The target is a head-tail adaptor protein from Alphaproteobacteria. Its site consists mainly of strands, which offer hydrophobic side chains and backbone hydrogen-bonding groups, bordered by more polar loops. The binder is a nanobody, and both chains are numbered sequentially. All structures and binding outcomes here are computational predictions, not measurements.

Target: MTPPVLKHRLVLETPMSMPDGAGGQTASWAVLGILWGELMPRTGRETTGETGPLSTASYRIMVRAAPPGQSNRPAPGQRLLLGLRRFRILVVTEADTQGRYLSCLSEEEVAS

Starting nanobody: EVQLLESGGGEVQPGGSLRLSCAASGFTVSKSTMSWYRQAPGKQREWVSTINSDGWISYAESVKGRFTISRDNAKNTLYLQMSSLRAEDTAVYYCAKIPDPSGYSYGGAVSPYWGQGTLVTVKP

Here is the predicted structure of the unmutated complex.
């Protein structure tokens, strides 16, 4: 396996509930840390979701694997930010047999 | 029982400096993801800075180069050194402990532990 070129600075965030200032709670995101990664366009999983093909904004994002249980290890439901671009993580898998890299299957959220 | 006690707020002239402290008890700051947030009147609480258990540090773009997060492990205390303060920095500043998401269901939101806040006022 050719080592990935981890040139993009990504911010890892997890979903968070926080006070809205009116006695209730609102959904937000908590920053967990910074990762360096490589973004690769999706690789042929385009046939799922006929009513809303996720593949038009899908990316495989490669990062160096933090040990299991560390807060900077990406998990499904979290997101990665590249500047203003936002990528929701759907699946995380080990990218290599030595466990040095993680592959994050992600969807880019389009600004509306 | 997790407790967070902010201090160090006050009034300051533009361009001035303040150092905020957050004394923590019931957990170890150096093994936790710790953040500063702020809330100006009439606005939503906004993220300022994070330091995680590995020592990775991140800042909101609006404060980069002016604010410095740090911690003192012997005192179990989180700090925010603020310099070059501007009127738009006026807010209540909150210390937060972000729970480890590995104990939550995927897609589930963490609920931070918050302090009561300390007011920073930058005079015009």
């Amino acid at each position: 396996m050719t080592p990935p070129v981890l040139k993009h600075r990504l911010v890892l965030e997890t979903p968070m509930s926080m006070p809205d200032g009116a006695g209730g709670q609102t959904a937000s995101w908590a920053v967990l840390g910074i990762l360096w990664g490589e973004l690769m366009p999706r690789t042929g999983r385009e046939t799922t979701g006929e009513t809303g093909p996720l593949s038009t904004a899908s990316y495989r994002i490669m990062v160096r694997a933090a040990p299991p249980g560390q807060s900077n290890r990406p998990a499904p439901g979290q997101r990665l930010l590249l500047g203003l671009r936002r990528f929701r993580i759907l699946v995380v898998t080990e990218a290599d047999t030595q466990g040095r890299y993680l592959s994050c299957l992600s969807e880019e959220e389009v600004a509306s | 029982e997790v407790q967070l006690l902010e201090s160090g707020g006050g009034e300051v002239q533009p361009g001035g400096s303040l150092r905020l402290s957050c004394a923590a008890s019931g957990f170890t700051v150096s093994k936790s993801t710790m953040s500063w947030y702020r809330q100006a009147p009439g606005k939503q609480r906004e993220w300022v800075s994070t330091i995680n258990s590995d020592g990775w540090i991140s800042y909101a773009e609006s404060v980069k180069g002016r604010f410095t997060i740090s911690r003192d492990n012997a005192k179990n205390t989180l700090y925010l050194q603020m310099s070059s303060l501007r009127a738009e920095d006026t807010a209540v500043y909150y210390c937060a402990k972000i729970p480890d998401p590995s104990g939550y269901s995927y897609g589930g939101a963490v609920s931070p532990y918050w302090g009561q806040g300390t007011l920073v006022t930058v005079k015009p």

Each mutant is made from, and compared with, the best design so far, called the parent sequence. Substitutions carry forward only where stated.

## Mutant 1

Changing serine 53 to aspartate in CDR2 and proline 101 to leucine in CDR3 leaves predicted binding about the same. Asp53 gains hydrogen bonds to target Ser71, but Leu101 touches only target Leu32, whereas proline also reaches Thr14. Packing on target Ala30 and Val31 is lost too, so gains and losses may cancel.

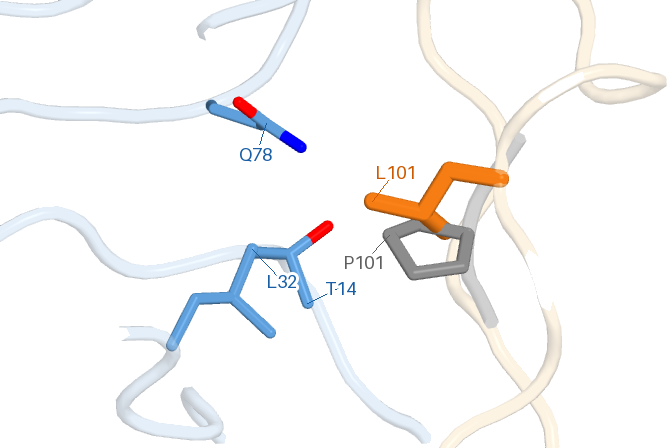
Proline 101 (gray) to leucine (orange), with target Thr14, Leu32 and Gln78 in blue. Throughout, dashed lines are the polar contacts of just the one model drawn; the description keeps to bonds found in a majority of the models.

## Mutant 2

With valine 110 to isoleucine in CDR3, the nanobody is predicted to bind better, and it becomes the parent sequence. Both residues pack against target Thr14 and Met16 and pair with the backbone of Pro15 and Ser17. The extra carbon may fill this spot more fully, although contacts also shift in the binder's framework and CDR2.

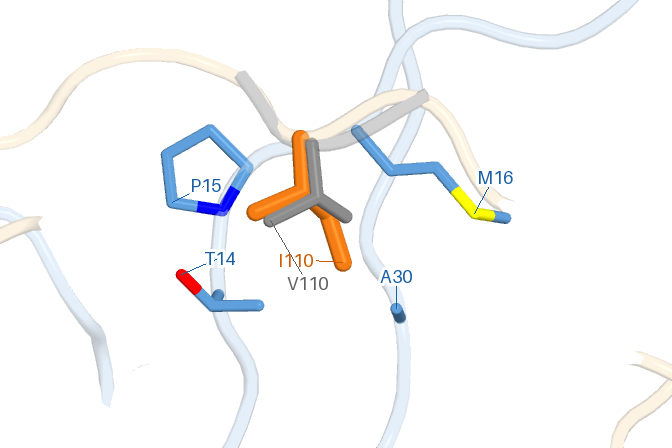
Valine 110 to isoleucine, with target Thr14, Pro15, Met16 and Ala30.

## Mutant 3

Alanine 109 to leucine in CDR3 makes little difference to predicted binding. Leucine keeps alanine's contacts with target Pro15 and Met16 and extends to Ser17 and Ala27. Other contacts are exchanged elsewhere, and the wider reach brings no evident net benefit.

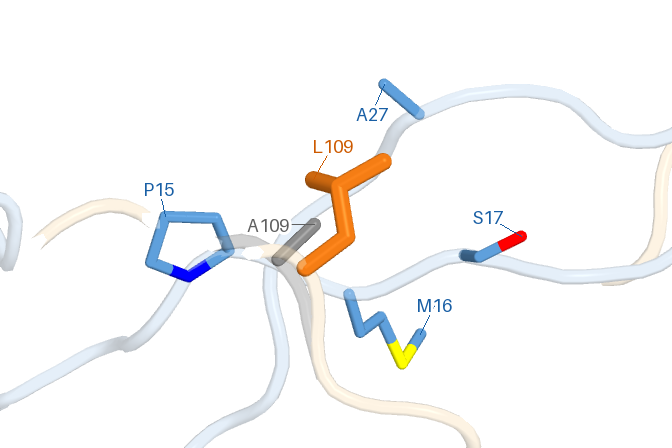
Alanine 109 to leucine, with target Pro15, Met16, Ser17 and Ala27.

## Mutant 4

The CDR3 mutant glycine 107 to alanine is predicted to bind worse. Glycine grazes target Pro15, Pro76 and Gly77, while alanine holds no persistent contact, and binder Ser58 separates from target Gly33 and Ile34. The added methyl group may disfavor a loop shape open to glycine.

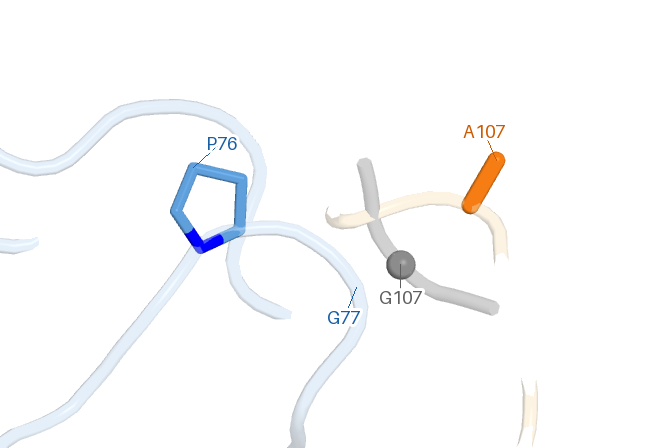
Glycine 107 to alanine, with target Pro76 and Gly77.

## Mutant 5

After aspartate 54 to glutamate in CDR2, predicted binding is essentially unchanged. The longer acid still rests against target Gln70 but gives up the hydrogen bond to it. Among other shifts, binder Asn52 regains a hydrogen bond to the backbone of target Leu32, which may compensate.

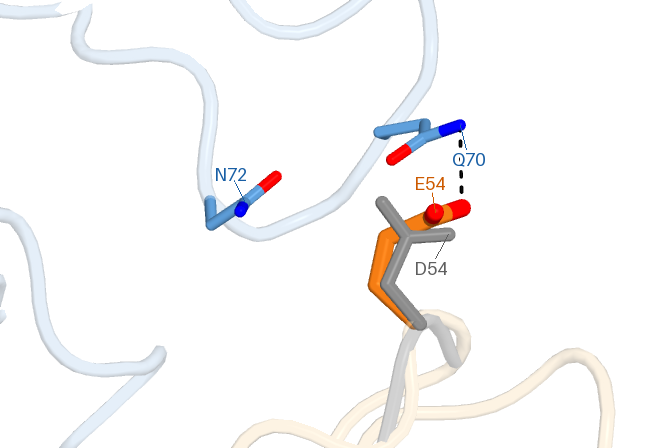
Aspartate 54 to glutamate, with target Gln70 and Asn72 and the old binder superposed on the new pose.

## Mutant 6

Isoleucine 110 to phenylalanine and serine 111 to lysine, both in CDR3, give a mutant predicted to bind worse. Phe110 retains the backbone pairing and contact with target Met16 but loses Thr14. Lys111, like serine, only brushes the target. The flat ring may fit less well than a branched side chain, though neither substitution is tested alone.

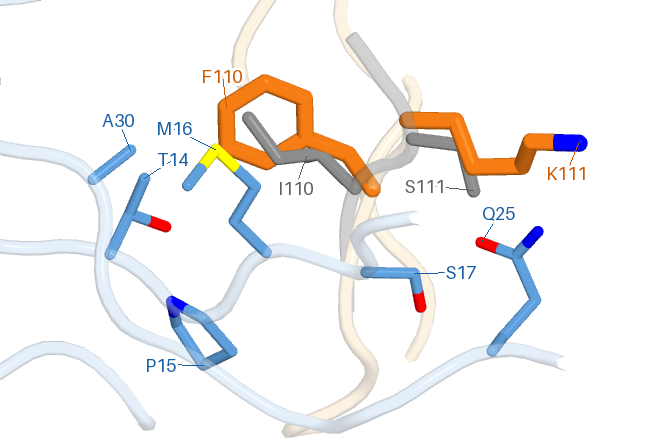
Isoleucine 110 to phenylalanine and serine 111 to lysine, with target Thr14 through Ser17, Gln25 and Ala30.

## Mutant 7

Combining serine 58 to methionine in CDR2 with alanine 109 to leucine yields a design that is predicted to bind better, and both are kept. Ser58 contacts target Gly33 and hydrogen-bonds to the Ile34 backbone, whereas methionine instead meets hydrophobic target Val11. Leu109 again adds target Ser17 and Ala27, and binder Tyr37 settles against target Met16 and Met18. Since leucine alone is neutral in mutant 3, the gain appears to need methionine, by itself or together with leucine.

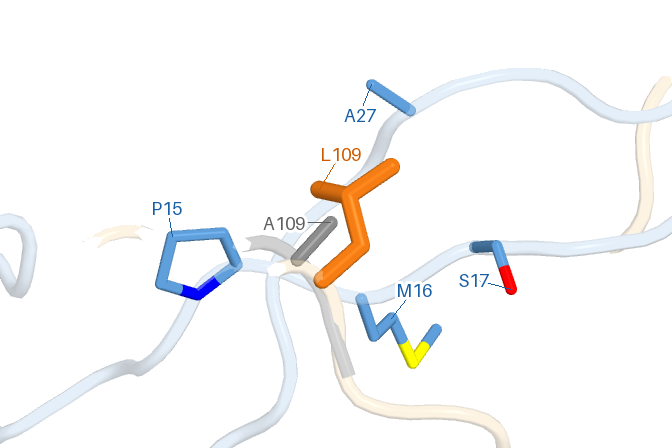
Alanine 109 to leucine, with target Pro15, Met16, Ser17 and Ala27.

## Mutant 8

With asparagine 52 to phenylalanine in CDR2, the nanobody is predicted to bind far worse. Asparagine hydrogen-bonds to the backbone of target Leu32. The ring lies across target Val31, Leu32 and Gly33 but cannot make that bond, and contacts with target Thr14, Met18 and Ala30 disappear. Its bulk probably displaces the binder while covering a backbone group that needs a polar partner.

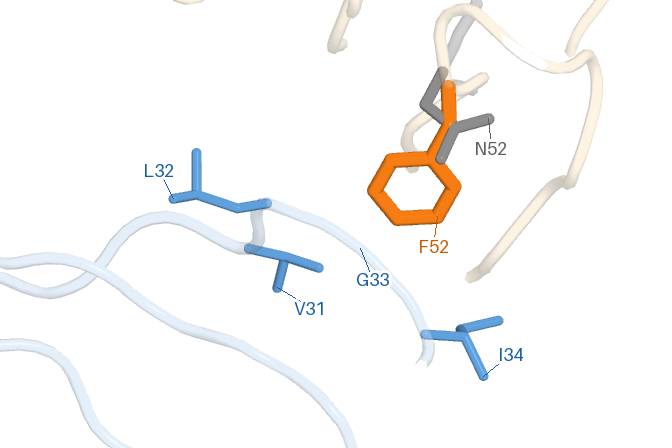
Asparagine 52 to phenylalanine, with target Val31, Leu32, Gly33 and Ile34.

## Mutant 9

Serine 53 to lysine in CDR2 leaves predicted binding much as it was. Serine has no lasting contact, while lysine reaches target Gln70 and hydrogen-bonds to the Gly69 backbone. The cost of ordering a long, flexible side chain may offset these additions.

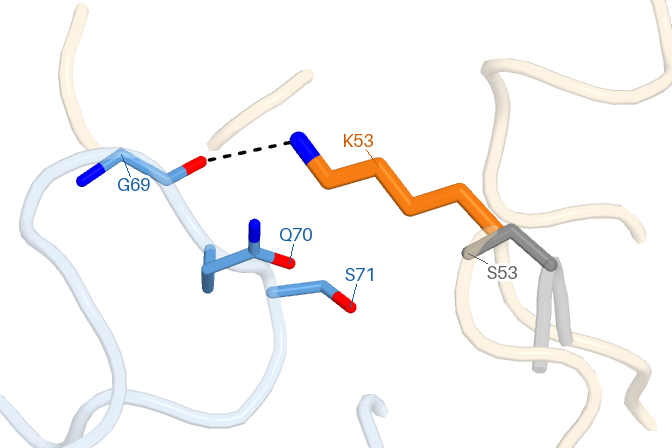
Serine 53 to lysine, with target Gly69, Gln70 and Ser71.

## Mutant 10

The mutant carrying tyrosine 106 to serine and proline 112 to threonine in CDR3 is predicted to bind worse. Serine loses the ring's packing on target Ala75 and Pro76. Thr112 still meets target Met16, but binder Ile98 and Pro101 lose their packing. Both the missing ring and the loss of proline's rigidity could contribute.

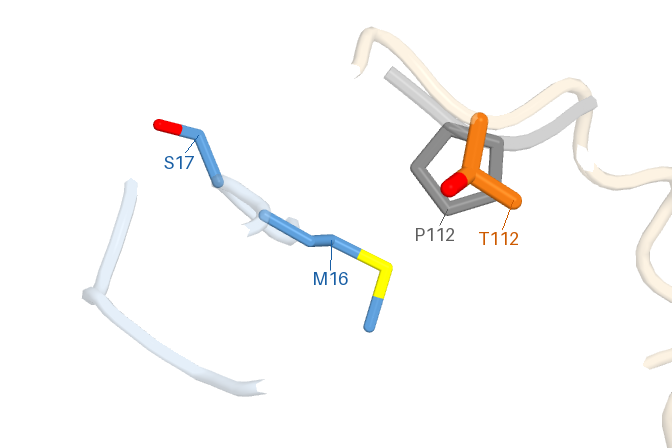
Proline 112 to threonine, with target Met16 and Ser17.

## Mutant 11

Pairing aspartate 54 to leucine with glycine 107 to alanine has no clear effect on predicted binding. Leu54 packs against target Asn72, which aspartate only skims, while Ala107 loses the backbone hydrogen bond that glycine now makes to target Pro76. A gain in CDR2 may balance a loss in CDR3.

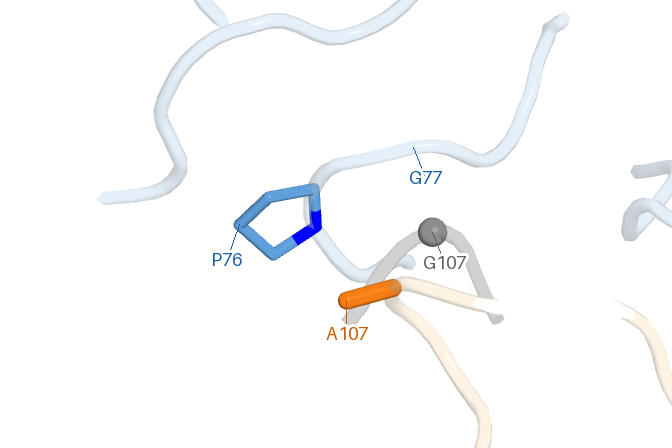
Glycine 107 to alanine, with target Pro76 and Gly77.

## Mutant 12

When glycine 107 to alanine accompanies leucine 109 to glutamate, the design is predicted to bind worse. Here alanine keeps the bond to target Pro76 and also touches Gln78. Glu109 loses leucine's reach to target Ser17 and Ala27 and puts a charge near nonpolar Pro15 and Met16. That mismatch is a plausible cause, but alanine may share responsibility.

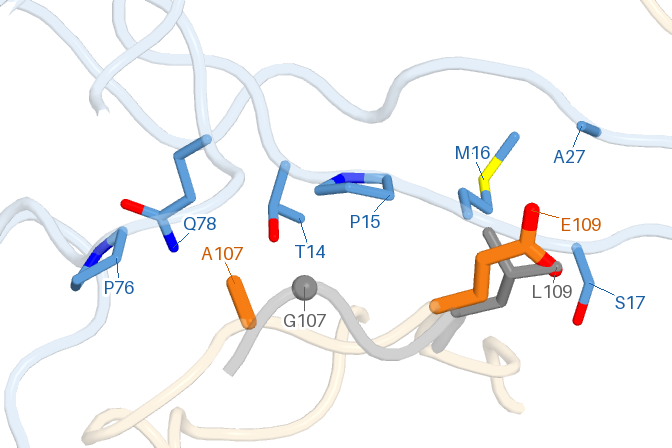
Leucine 109 to glutamate and glycine 107 to alanine, with target Thr14 through Ser17, Ala27, Pro76 and Gln78.

## Mutant 13

Leucine 109 to tyrosine plus proline 112 to valine produces a nanobody predicted to bind worse. Tyrosine keeps target Pro15, Met16 and Ala27 but loses Ser17, and valine preserves proline's contact with target Met16. These modest differences explain little, although replacing proline could loosen CDR3.

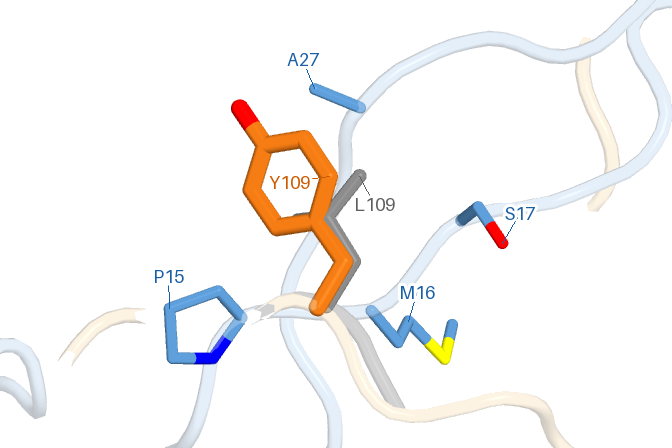
Leucine 109 to tyrosine, with target Pro15, Met16, Ser17 and Ala27.

## Mutant 14

With isoleucine 98 to phenylalanine and glycine 108 to isoleucine in CDR3, the mutant is predicted to bind worse. Phe98 adds target Met16 and Leu32 to the existing Ala30 contact, while Ile108, like glycine, scarcely meets target Pro15. Binder Pro101 loses target Thr14 and Leu32, suggesting that the ring crowds out a neighbor or that removing glycine strains the loop.

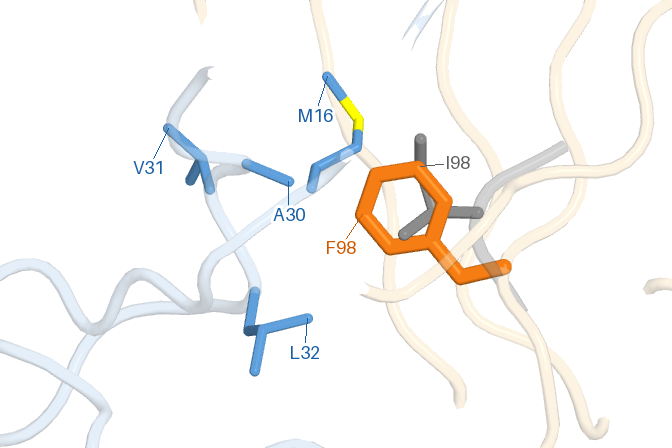
Isoleucine 98 to phenylalanine, with target Met16, Ala30, Val31 and Leu32.

## Mutant 15

The combination of tryptophan 56 to aspartate in CDR2 and serine 105 to glycine in CDR3 is predicted to bind better and becomes the parent sequence. Tryptophan covers target Val31, Gly33 and Ile34. Aspartate keeps only Ile34 but hydrogen-bonds to its backbone, and binder Asp54 gains a bond to target Asn72. A small polar group may suit this strand better. Position 105 has no stable contact before or after, but glycine could help through loop shape, so the credit cannot be assigned.

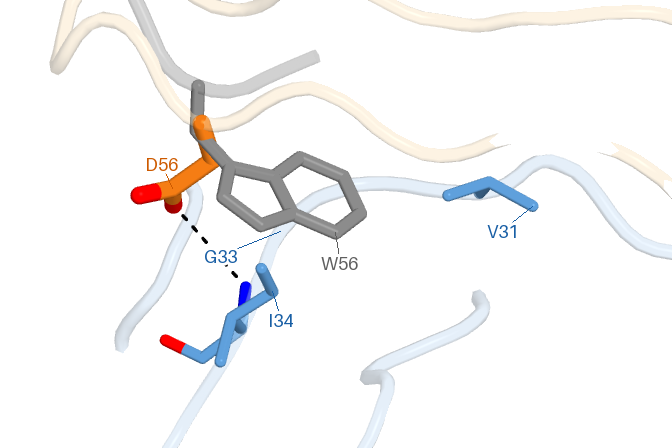
Tryptophan 56 to aspartate, with target Val31, Gly33 and Ile34.

## Mutant 16

Aspartate 56 to threonine, together with the reversion of isoleucine 110 to valine, gives a design predicted to bind worse. Threonine touches target Ile34 without the backbone bond. Valine keeps isoleucine's contacts, although binder Leu109 loses target Ser17. The result agrees with mutant 2, and the missing bond may add to the cost.

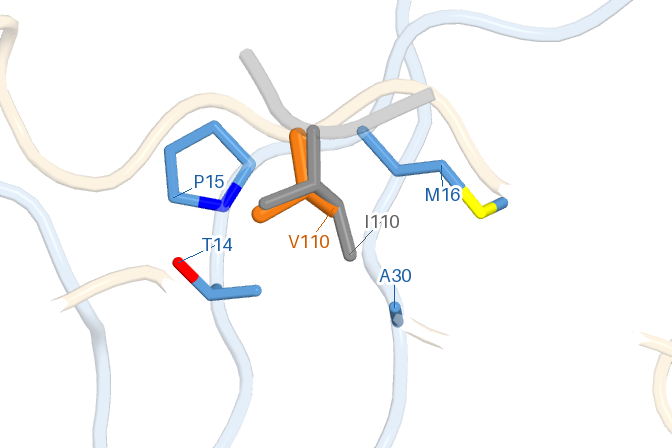
Isoleucine 110 to valine, with target Thr14, Pro15, Met16 and Ala30.

## Mutant 17

The CDR3 mutant serine 102 to glycine is predicted to bind about as well as the parent sequence. Neither residue engages the target consistently. Binder Ser111 gains a hydrogen bond to target Ser17, perhaps offsetting reduced packing on target Met18 and Pro76.

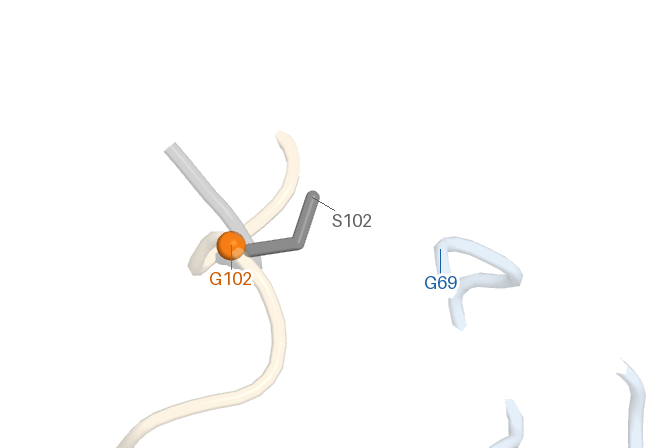
Serine 102 to glycine, with target Gly69.

## The resulting design and its interface

Mutant 15 is the best overall and is predicted to bind far better than the starting nanobody, with a confidently modelled interface. It carries tryptophan 56 to aspartate, serine 58 to methionine, serine 105 to glycine, alanine 109 to leucine and valine 110 to isoleucine.

Final nanobody: EVQLLESGGGEVQPGGSLRLSCAASGFTVSKSTMSWYRQAPGKQREWVSTINSDGDIMYAESVKGRFTISRDNAKNTLYLQMSSLRAEDTAVYYCAKIPDPSGYGYGGLISPYWGQGTLVTVKP

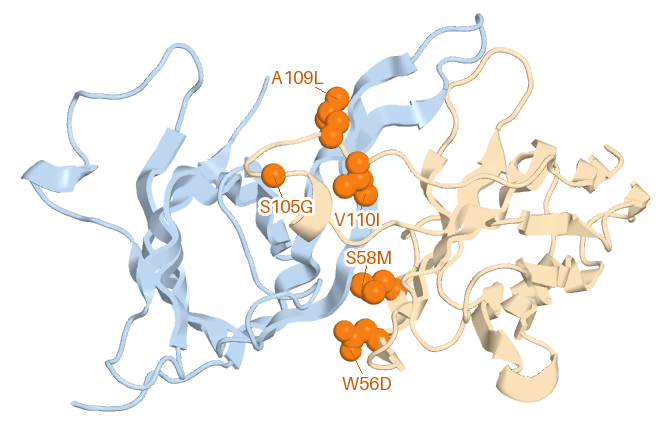
The final complex, with the target pale blue, the binder pale orange and side chains that differ from the start as orange spheres.

The predictions favor a binder that combines backbone pairing with hydrophobic cover along target Thr14 through Pro19. Binder position 110 supplies both, and isoleucine is the preferred residue among those tried. Binder Leu109 and Pro112 flank it, while framework Tyr37, Arg45 and Trp114 together cover target Met16, Met18 and Pro19.

Along target Ala30 through Ile34, the models favor small polar side chains that bond to the backbone, as binder Asn52 and Asp56 do. Binder Trp47, Thr50, Ile98 and Pro101 pack around them, as does Met58, which in the final complex lies on target Val31, Gly33 and Ile34. Additional contacts from binder positions 53 and 54 to the target's Gly69 through Asn72 loop bring no clear predicted gain.

The predictions argue most strongly against a bulky ring at binder position 52. They also favor keeping Gly107, since alanine is tolerated in only one of three mutants. Less certainly, because the evidence comes from paired substitutions, they discourage aromatic residues at 98, 109 and 110, a negative charge at 109, and replacement of binder Tyr106, Gly108 or Pro112.